The target is D-alanyl-D-alanine dipeptidase from Pseudomonadota.

Target sequence: MLTPIAPPDFDVDIELLYATPDNLTGVPIYRHPHCLLHPDAAAALRAAIRLARGIGCRLRLYDAFRPVEAQWALWRALPDPSYIADPSGGSTHSRGIAVDLTLADGTGRPLDMGTGFDDMTERSHHGRTDLTTEQQRNRAALLGVMTAAGWRHYSCEWWHYQLPDEQRYPLLTDAALGGLMMGGLTMG

Starting minibinder sequence: GKYGPYYIVAVGYDKDGNVIVNEVVEAKDEPFTEKEIEEIKKKYRKLIKEANPEVVKVRFTLYN

The predicted pose of the binder on its target:
């Protein structure tokens, strides 16, 4: 069972880009833009929200649960493991334990991170020392909030965080959720 | 090309409604015919129940 992530229960800004045409497939992947997480990840997100608030910031989610079918749609559009996790191996997003997010100020305006979400260049990797001082501080702040809340970073994507021990969490299809996000036709 | 836009997902449930199996079982570049769908349902219902004795119900969902 996945937990819906929405105000007022989760005081977070949500901008699911894969529910819009602004993604590598050029069309919305999520037909119904539900933001969902495994209950363990939802609890860790609550901690992250509190820590972000403590530094005057808000979180803005770009993605969360991404059903297996959505991973196949991304792979079909770009079958290159340098950019898209091969759906046969799975993605932690499809386990409900990953988020793609940024840090925003108290009014909800995203902070400057140096690159945009899904910019797959090396400039998006953690550990850069050649960004502006502001960009470095903003990435460090997000890292501090998320890791203190129990999330593990992914070295190649400043926006991606996931729970440890992913083998504890099964991959989930949209079909197993009754077509909730992608609207498949159930045929008995 | 085993990742075509037309695919079928099978979900197997136990007696309590818990999901035991959820897998993409077939994919192709063209729509499935009704005959293909019935053959796929028959094949995978059998395979899933044989591999997972606790499964009592299998549902199939078509995507494109």
């Amino acid at each position: 069972m996945l937990t819906p992530i929405a105000p007022p229960d989760f005081d977070v800004d949500i901008e699911l880009l894969y529910a819009t045409p602004d993604n590598l497939t050029g069309v919305p992947i999520y037909r119904h833009p539900h933001c969902l997480l495994h209950p363990d990840a939802a609890a860790a997100l609550r901690a992250a929200i509190r820590l972000a608030r403590g530094i005057g910031c808000r979180l803005r989610l770009y993605d969360a649960f991404r059903p297996v079918e959505a991973q196949w749609a991304l792979w079909r559009a770009l079958p290159d493991p340098s950019y898209i996790a091969d759906p046969s191996g799975g993605s932690t997003h499809s386990r409900g334990i990953a988020v793609d997010l940024t840090l925003a100020d108290g009014t909800g305006r995203p902070l400057d991170m140096g690159t945009g979400f899904d910019d797959m260049t090396e400039r998006s990797h953690h550990g850069r020392t050649d960004l502006t001082t502001e960009q470095q501080r903003n990435r460090a702040a997000l890292l501090g909030v998320m890791t203190a809340a129990g999330w593990r970073h992914y070295s190649c994507e400043w926006w991606h965080y996931q729970l440890p021990d992913e083998q504890r969490y099964p991959l989930l299809t949209d079909a197993a959720l009754g077509g909730l996000m992608m609207g498949g036709l159930t045929m008995g | 090309g085993k990742y075509g836009p037309y695919y079928i997902v099978a979900v197997g449930y136990d007696k309590d409604g818990n999901v035991i199996v959820n897998e993409v079982v077939e994919a192709k570049d063209e729509p499935f015919t009704e005959k293909e769908i019935e053959e796929i349902k028959k094949k995978y219902r059998k395979l899933i129940k044989e591999a997972n004795p606790e499964v009592v119900k299998v549902r199939f969902t078509l995507y494109n």

All structures and shifts in binding described here are computed predictions, untested by experiment.

What happens with L62I, in the binder's third strand? The starting design has no reliable placement on the target, so Leu62 has no contacts to assign. The change is predicted to weaken binding. The candidate also lacks a settled pose, leaving no structural explanation.

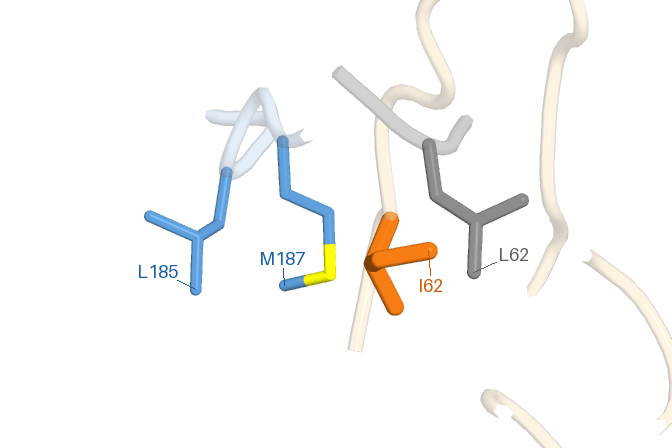
L62I near target Leu185 and Met187, with the old side chain gray, the new one orange and target residues blue. In every panel, a dashed line is a polar contact in that particular model; only those that persist from model to model count as bonds in the text.

How does F60Q fare, replacing a ring in the same strand with a polar amide? The partners of binder Phe60 are likewise unknown. Affinity is expected to fall. Again the pose is too uncertain to say why, and the start remains the working design.

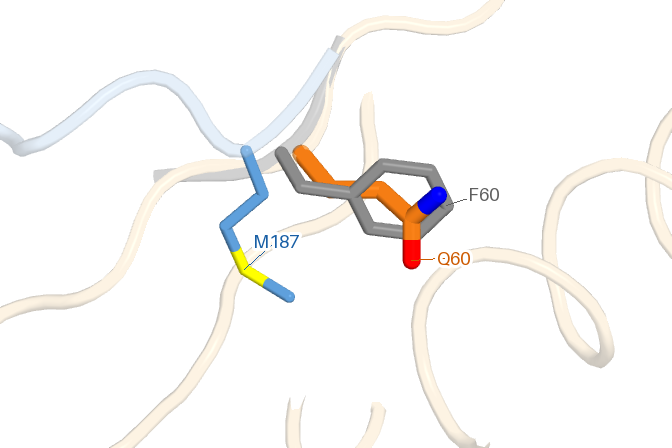
F60Q near target Met187, with the old binder laid onto the new pose.

What about Y7M in the first strand, where binder Tyr7 has no dependable contacts? This is predicted to strengthen binding greatly, and the candidate becomes the working design. A defined pose appears, with Met7 against target Glu69 and Trp72. A slim, flexible chain probably fits there more easily than a rigid ring.

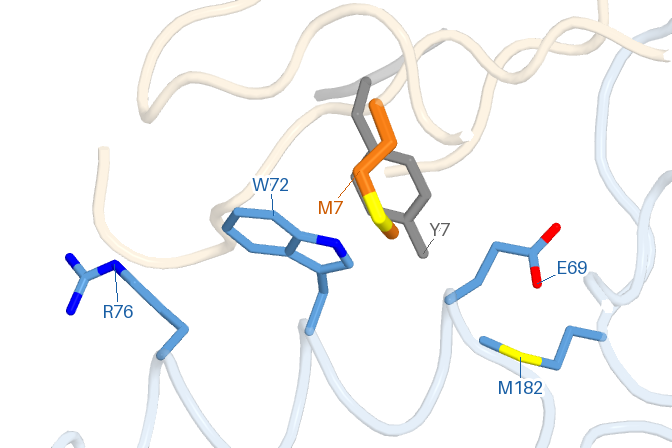
Y7M among target Glu69, Trp72, Arg76 and Met182.

Binder Ala27, in the second strand, touches target Trp72. What does A27I do? It is expected to enhance affinity and is kept. Ile27 reaches target Arg76 as well as Trp72, suggesting that its extra carbons fill space the methyl group leaves open.

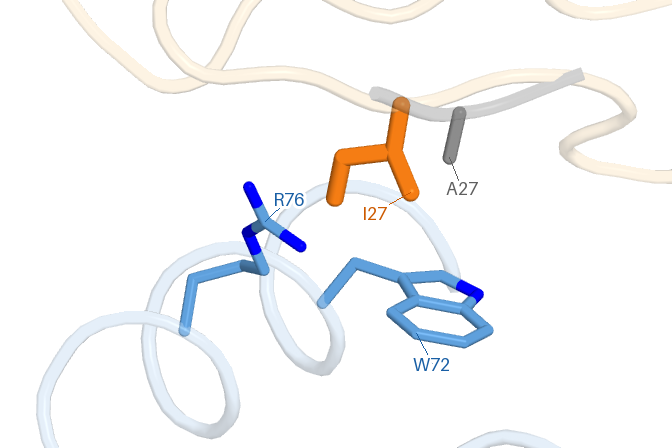
A27I beside target Trp72 and Arg76.

Binder Leu62 now forms a backbone hydrogen bond with target Leu185 and rests against Met187. Does L62Q matter? Predicted binding is about the same, so leucine stays. Gln62 preserves both contacts, plausibly because backbone pairing needs no particular side chain. New hydrogen bonds from binder Phe60 to target Gly188 and binder Asn64 to target Arg31 bring no clear benefit.

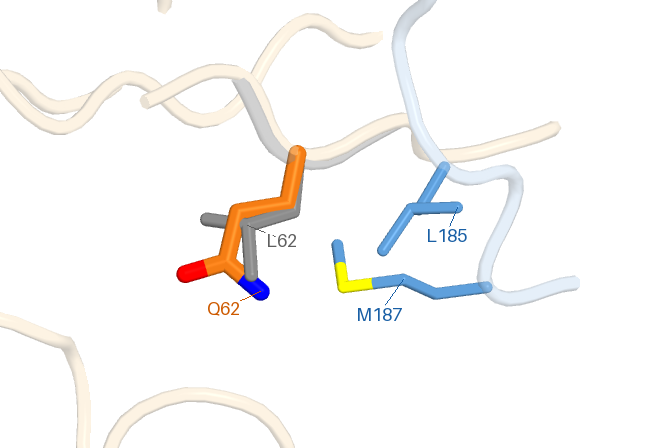
L62Q beside target Leu185 and Met187.

What follows from K2F, at a binder loop lysine with no lasting target contact? Affinity is expected to hold level, and the change is not carried forward. Phe2 finds no regular partner either, which probably explains the indifference.

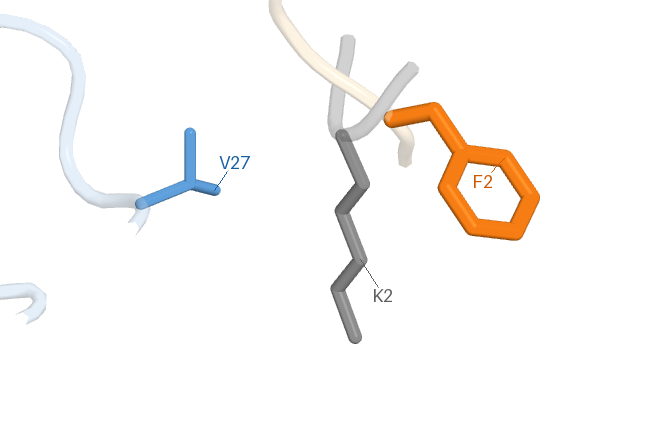
K2F with target Val27.

Binder Val9, in the first strand, sits against target Glu69, Thr173 and Ala175. How does V9F compare? It is predicted to weaken binding sharply. The ring keeps Glu69 but trades the other two for target Trp72. Binder Ile8 and Val11 lose their contacts, while Tyr3 and Gly4 gain some around target Pro28. The ring seems too large for valine's niche, shifting the interface.

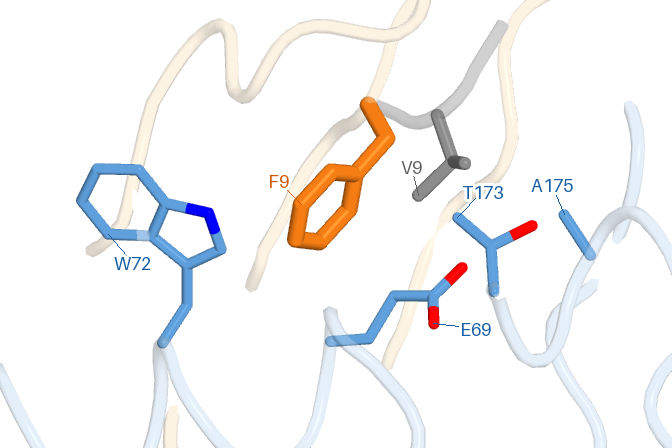
V9F among target Glu69, Trp72, Thr173 and Ala175.

And M7F, where binder Met7 lies against target Glu69 and Trp72? This change is expected to reduce affinity, so methionine stays. Phe7 touches target Trp72 and Ala73 but loses Glu69, and binder Pro5 loses Ala73. With both tyrosine and phenylalanine trailing methionine, flexibility appears more useful here than aromatic surface.

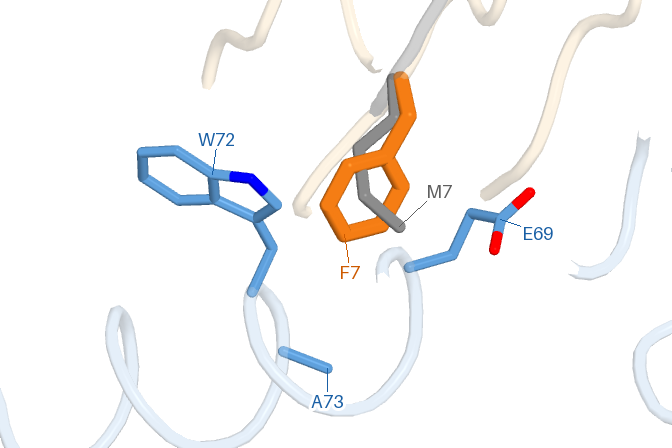
M7F with target Glu69, Trp72 and Ala73.

Binder Tyr63, in the third strand, contacts target Glu69, Asp174, Ala175 and Met182 through Gly184, hydrogen bonding to Asp174 and the Ala175 backbone. What does Y63N bring? Weaker binding is predicted. Asn63 retains only Glu69, although binder Thr61 picks up target Leu185. Asparagine is probably too short to span this site.

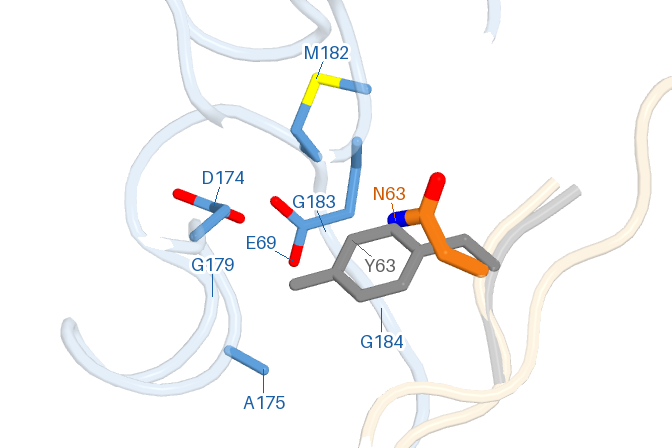
Y63N amid target Glu69, Asp174, Ala175 and Met182.

What if I8W, D29E and F60L come together? Binder strand residues Ile8 and Phe60 meet target Met187, through packing and a backbone hydrogen bond respectively, while loop residue Asp29 forms a salt bridge with target Arg76. The trio is expected to reduce affinity and is set aside. Glu29 keeps the bridge, but Trp8 and Leu60 have no stable target contact, and binder Pro5, Ile37 and Tyr63 each give up some packing. Disruption around Met187 is plausible, though no single change can be blamed.

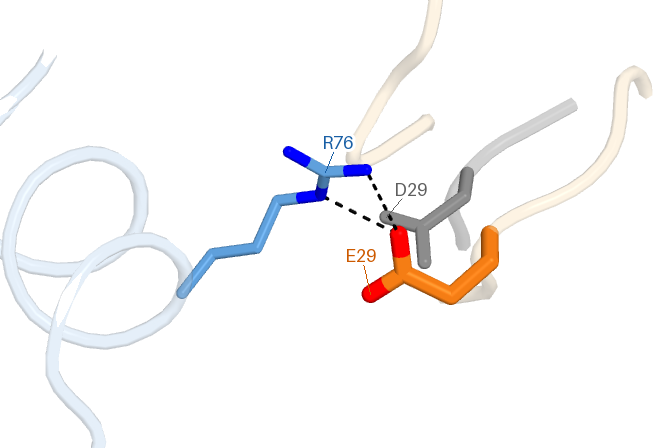
D29E beside target Arg76.

How does Y63E perform, given binder Tyr63's hydrogen bonds to target Asp174 and Ala175? It is predicted to weaken binding. Glu63 forms a salt bridge with target Arg31, bonds to the Gly184 backbone and touches Glu69 and Met182, but it also brings negative charge close to Asp174. Repulsion and the missing ring likely outweigh the gains.

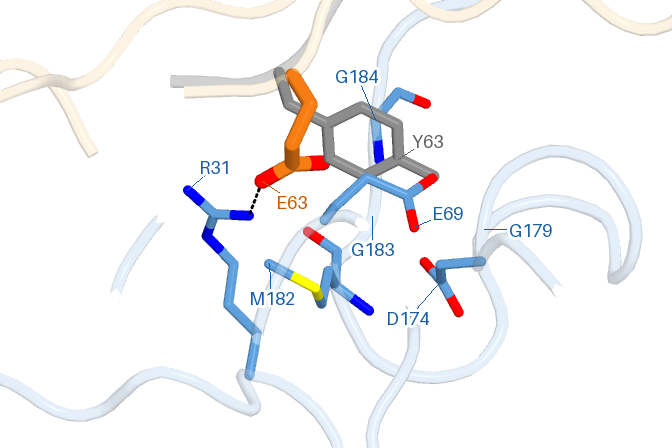
Y63E among target Arg31, Glu69, Asp174, Met182 and Gly184.

Back at the binder's unengaged Lys2, what does K2Y do? Expected affinity is essentially unchanged, and lysine remains. Tyr2 does reach target Met182, but a contact from a presumably mobile chain end may be worth little.

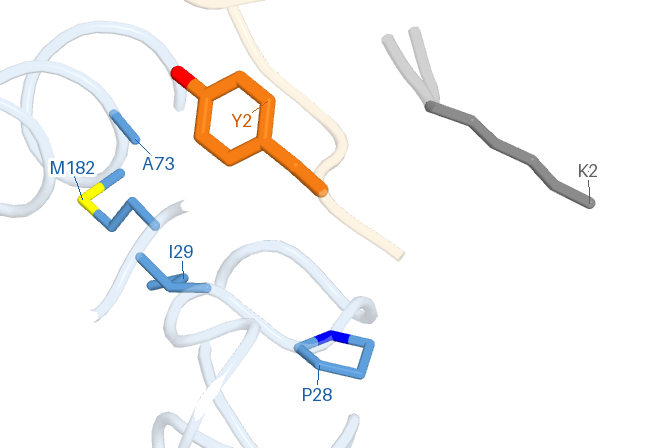
K2Y with target Pro28, Ile29, Ala73 and Met182, the old binder laid onto the new pose.

Y63F removes only the hydroxyl from binder Tyr63, the residue bonded to target Asp174 and Ala175. What is the effect? Binding is predicted to weaken, so tyrosine stays. Phe63 touches only target Met182 and makes neither hydrogen bond, which suggests that the polar tip contributes in its own right.

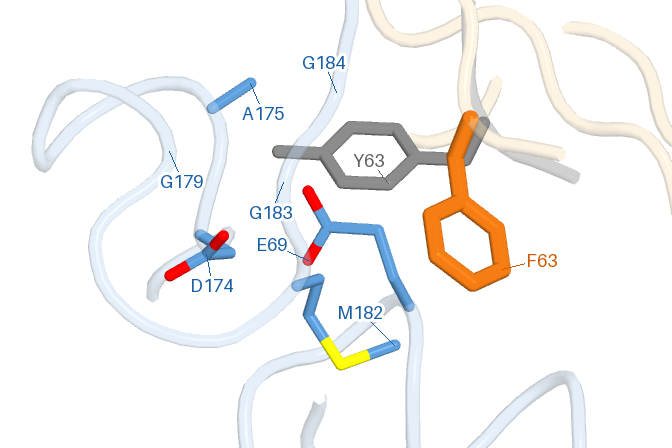
Y63F near target Glu69, Asp174, Ala175 and Met182.

What of K28S, T61F and Y63E combined? Binder Lys28, in the second strand, grazes target Arg76; Thr61, in the third, touches target Ala175 and Gly184; and Tyr63 holds its site by target Asp174. This candidate is expected to reduce affinity and is dropped. Ser28 still grazes Arg76, Phe61 meets target Ala175, Leu185 and Thr186, and Glu63 lies near the target's acidic Glu69 and Asp174. Since Y63E is unfavorable alone, it may mask whatever the others contribute.

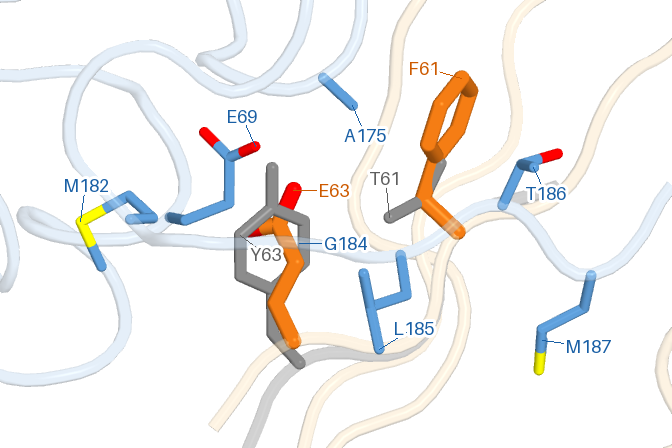
Y63E and T61F with target Glu69, Ala175, Gly184, Leu185 and Thr186.

How do K41M, T61W and N64D fare together? The binder's helical Lys41 only brushes target Met187 and Gly188, Thr61 lies against target Ala175 and Gly184, and terminal Asn64 has no consistent partner. The set is predicted to strengthen binding, and all three enter the working design. Met41 settles against Met187, Trp61 adds target Gly178, Leu185 and Thr186 to threonine's contacts, and Asp64 skims target Arg31. Binder Phe60 also gains a hydrogen bond to target Thr186. Broader nonpolar coverage may be responsible, but the credit cannot be divided.

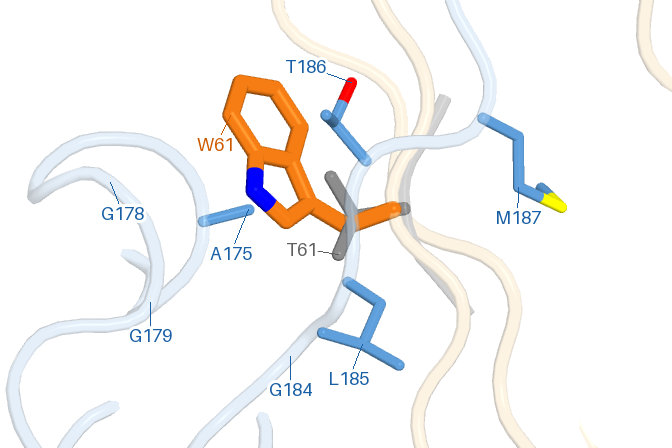
T61W among target Ala175, Gly178, Gly184, Leu185 and Thr186.

What happens with V11F, N22I and W61Y? Binder Val11, in the first strand, touches target Ala175 and Ala176. Binder Asn22, in the second, hydrogen bonds to target Thr173 and the Leu171 backbone, while Trp61 covers the patch just described. A steep fall in affinity is expected, and none is kept. The binder can no longer be placed reliably. Crowding, lost hydrogen bonds and a smaller ring at position 61 are all possible causes that this candidate cannot separate.

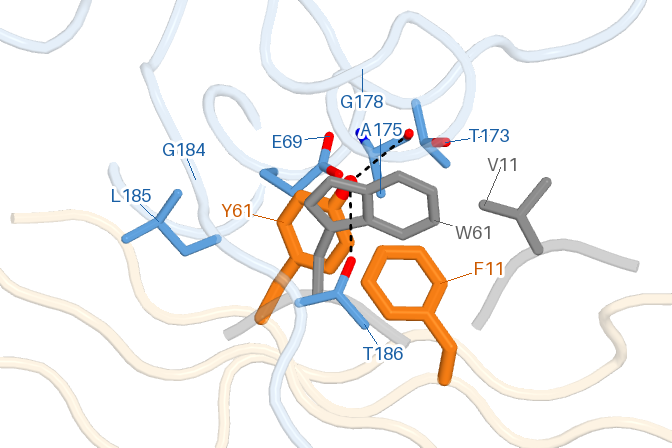
W61Y and V11F with target Thr173, Ala175, Gly178 and Leu185.

With Trp61 in place, binder Tyr63 still bonds to target Asp174 and Ala175. How does Y63F fare in this setting? It is again predicted to weaken binding and is left out. This time the ring stays surrounded by target Glu69, Asp174, Ala175, Gly179, Met182 and Gly184. Packing survives while the hydrogen bonds vanish, pointing more clearly to the hydroxyl's value.

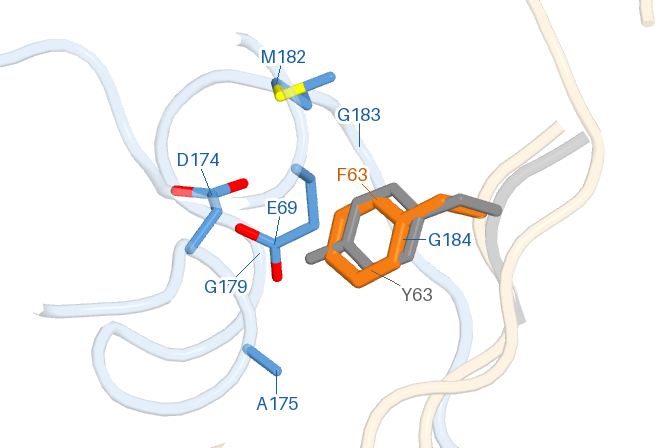
Y63F amid target Glu69, Asp174, Ala175, Gly179, Met182 and Gly184.

What do P5D, R45W and L62V do together? Binder Pro5, in a loop, leans on target Ala73 and Arg76; helical Arg45 just reaches target Gly188; and Leu62 pairs with the target's Leu185 backbone and touches Met187. The combination is expected to reduce affinity greatly. The binder adopts another pose, with Asp5 disengaged, Trp45 against target Met187 and Gly188, and Val62 only grazing target Arg31. Lost strand pairing may contribute, though the responsible change is unclear.

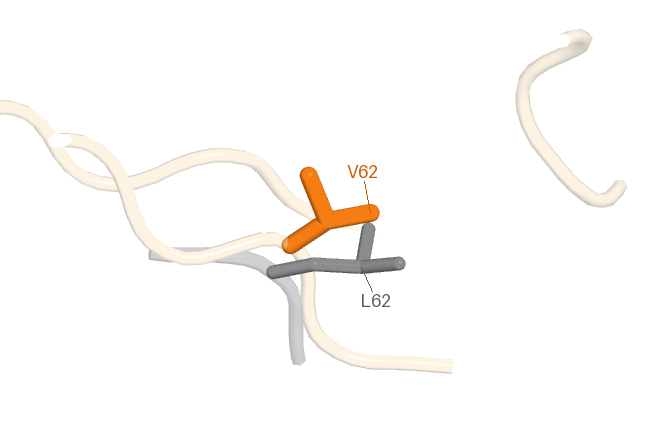
L62V, with the old binder laid onto the new pose and no target residue near enough to draw.

The best design overall carries Y7M, A27I, K41M, T61W and N64D, and is predicted to bind far more strongly than the start, with a well-defined interface.

Final sequence: GKYGPYMIVAVGYDKDGNVIVNEVVEIKDEPFTEKEIEEIMKKYRKLIKEANPEVVKVRFWLYD

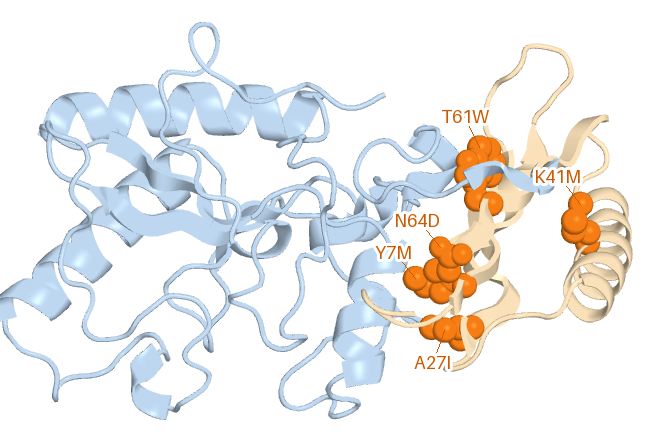
The final complex, with the target pale blue, the binder pale orange and side chains that differ from the start as orange spheres.

The predictions favor a binder whose third strand pairs, through positions 60 and 62, with the backbone of target Leu185 to Gly188, while nonpolar binder residues 8, 37 and 41 gather around target Met187. Binder position 63 prefers tyrosine, offering both a ring and hydrogen bonds to target Asp174 and Ala175. Tryptophan at 61 and methionine at 41 look suitable, though they are favored only as part of a set.

Around target Trp72, the models prefer flexible methionine at binder position 7 and isoleucine at 27, with binder Asp29 pairing with target Arg76. Compact valines at binder positions 9 and 11, and the hydrogen-bonding Asn22, meet the target around Thr173 to Ala176. The choices to avoid are aromatic rings at binder positions 7 and 9, and a short, acidic or hydroxyl-free replacement at 63. Rings at position 2 offer no predicted gain.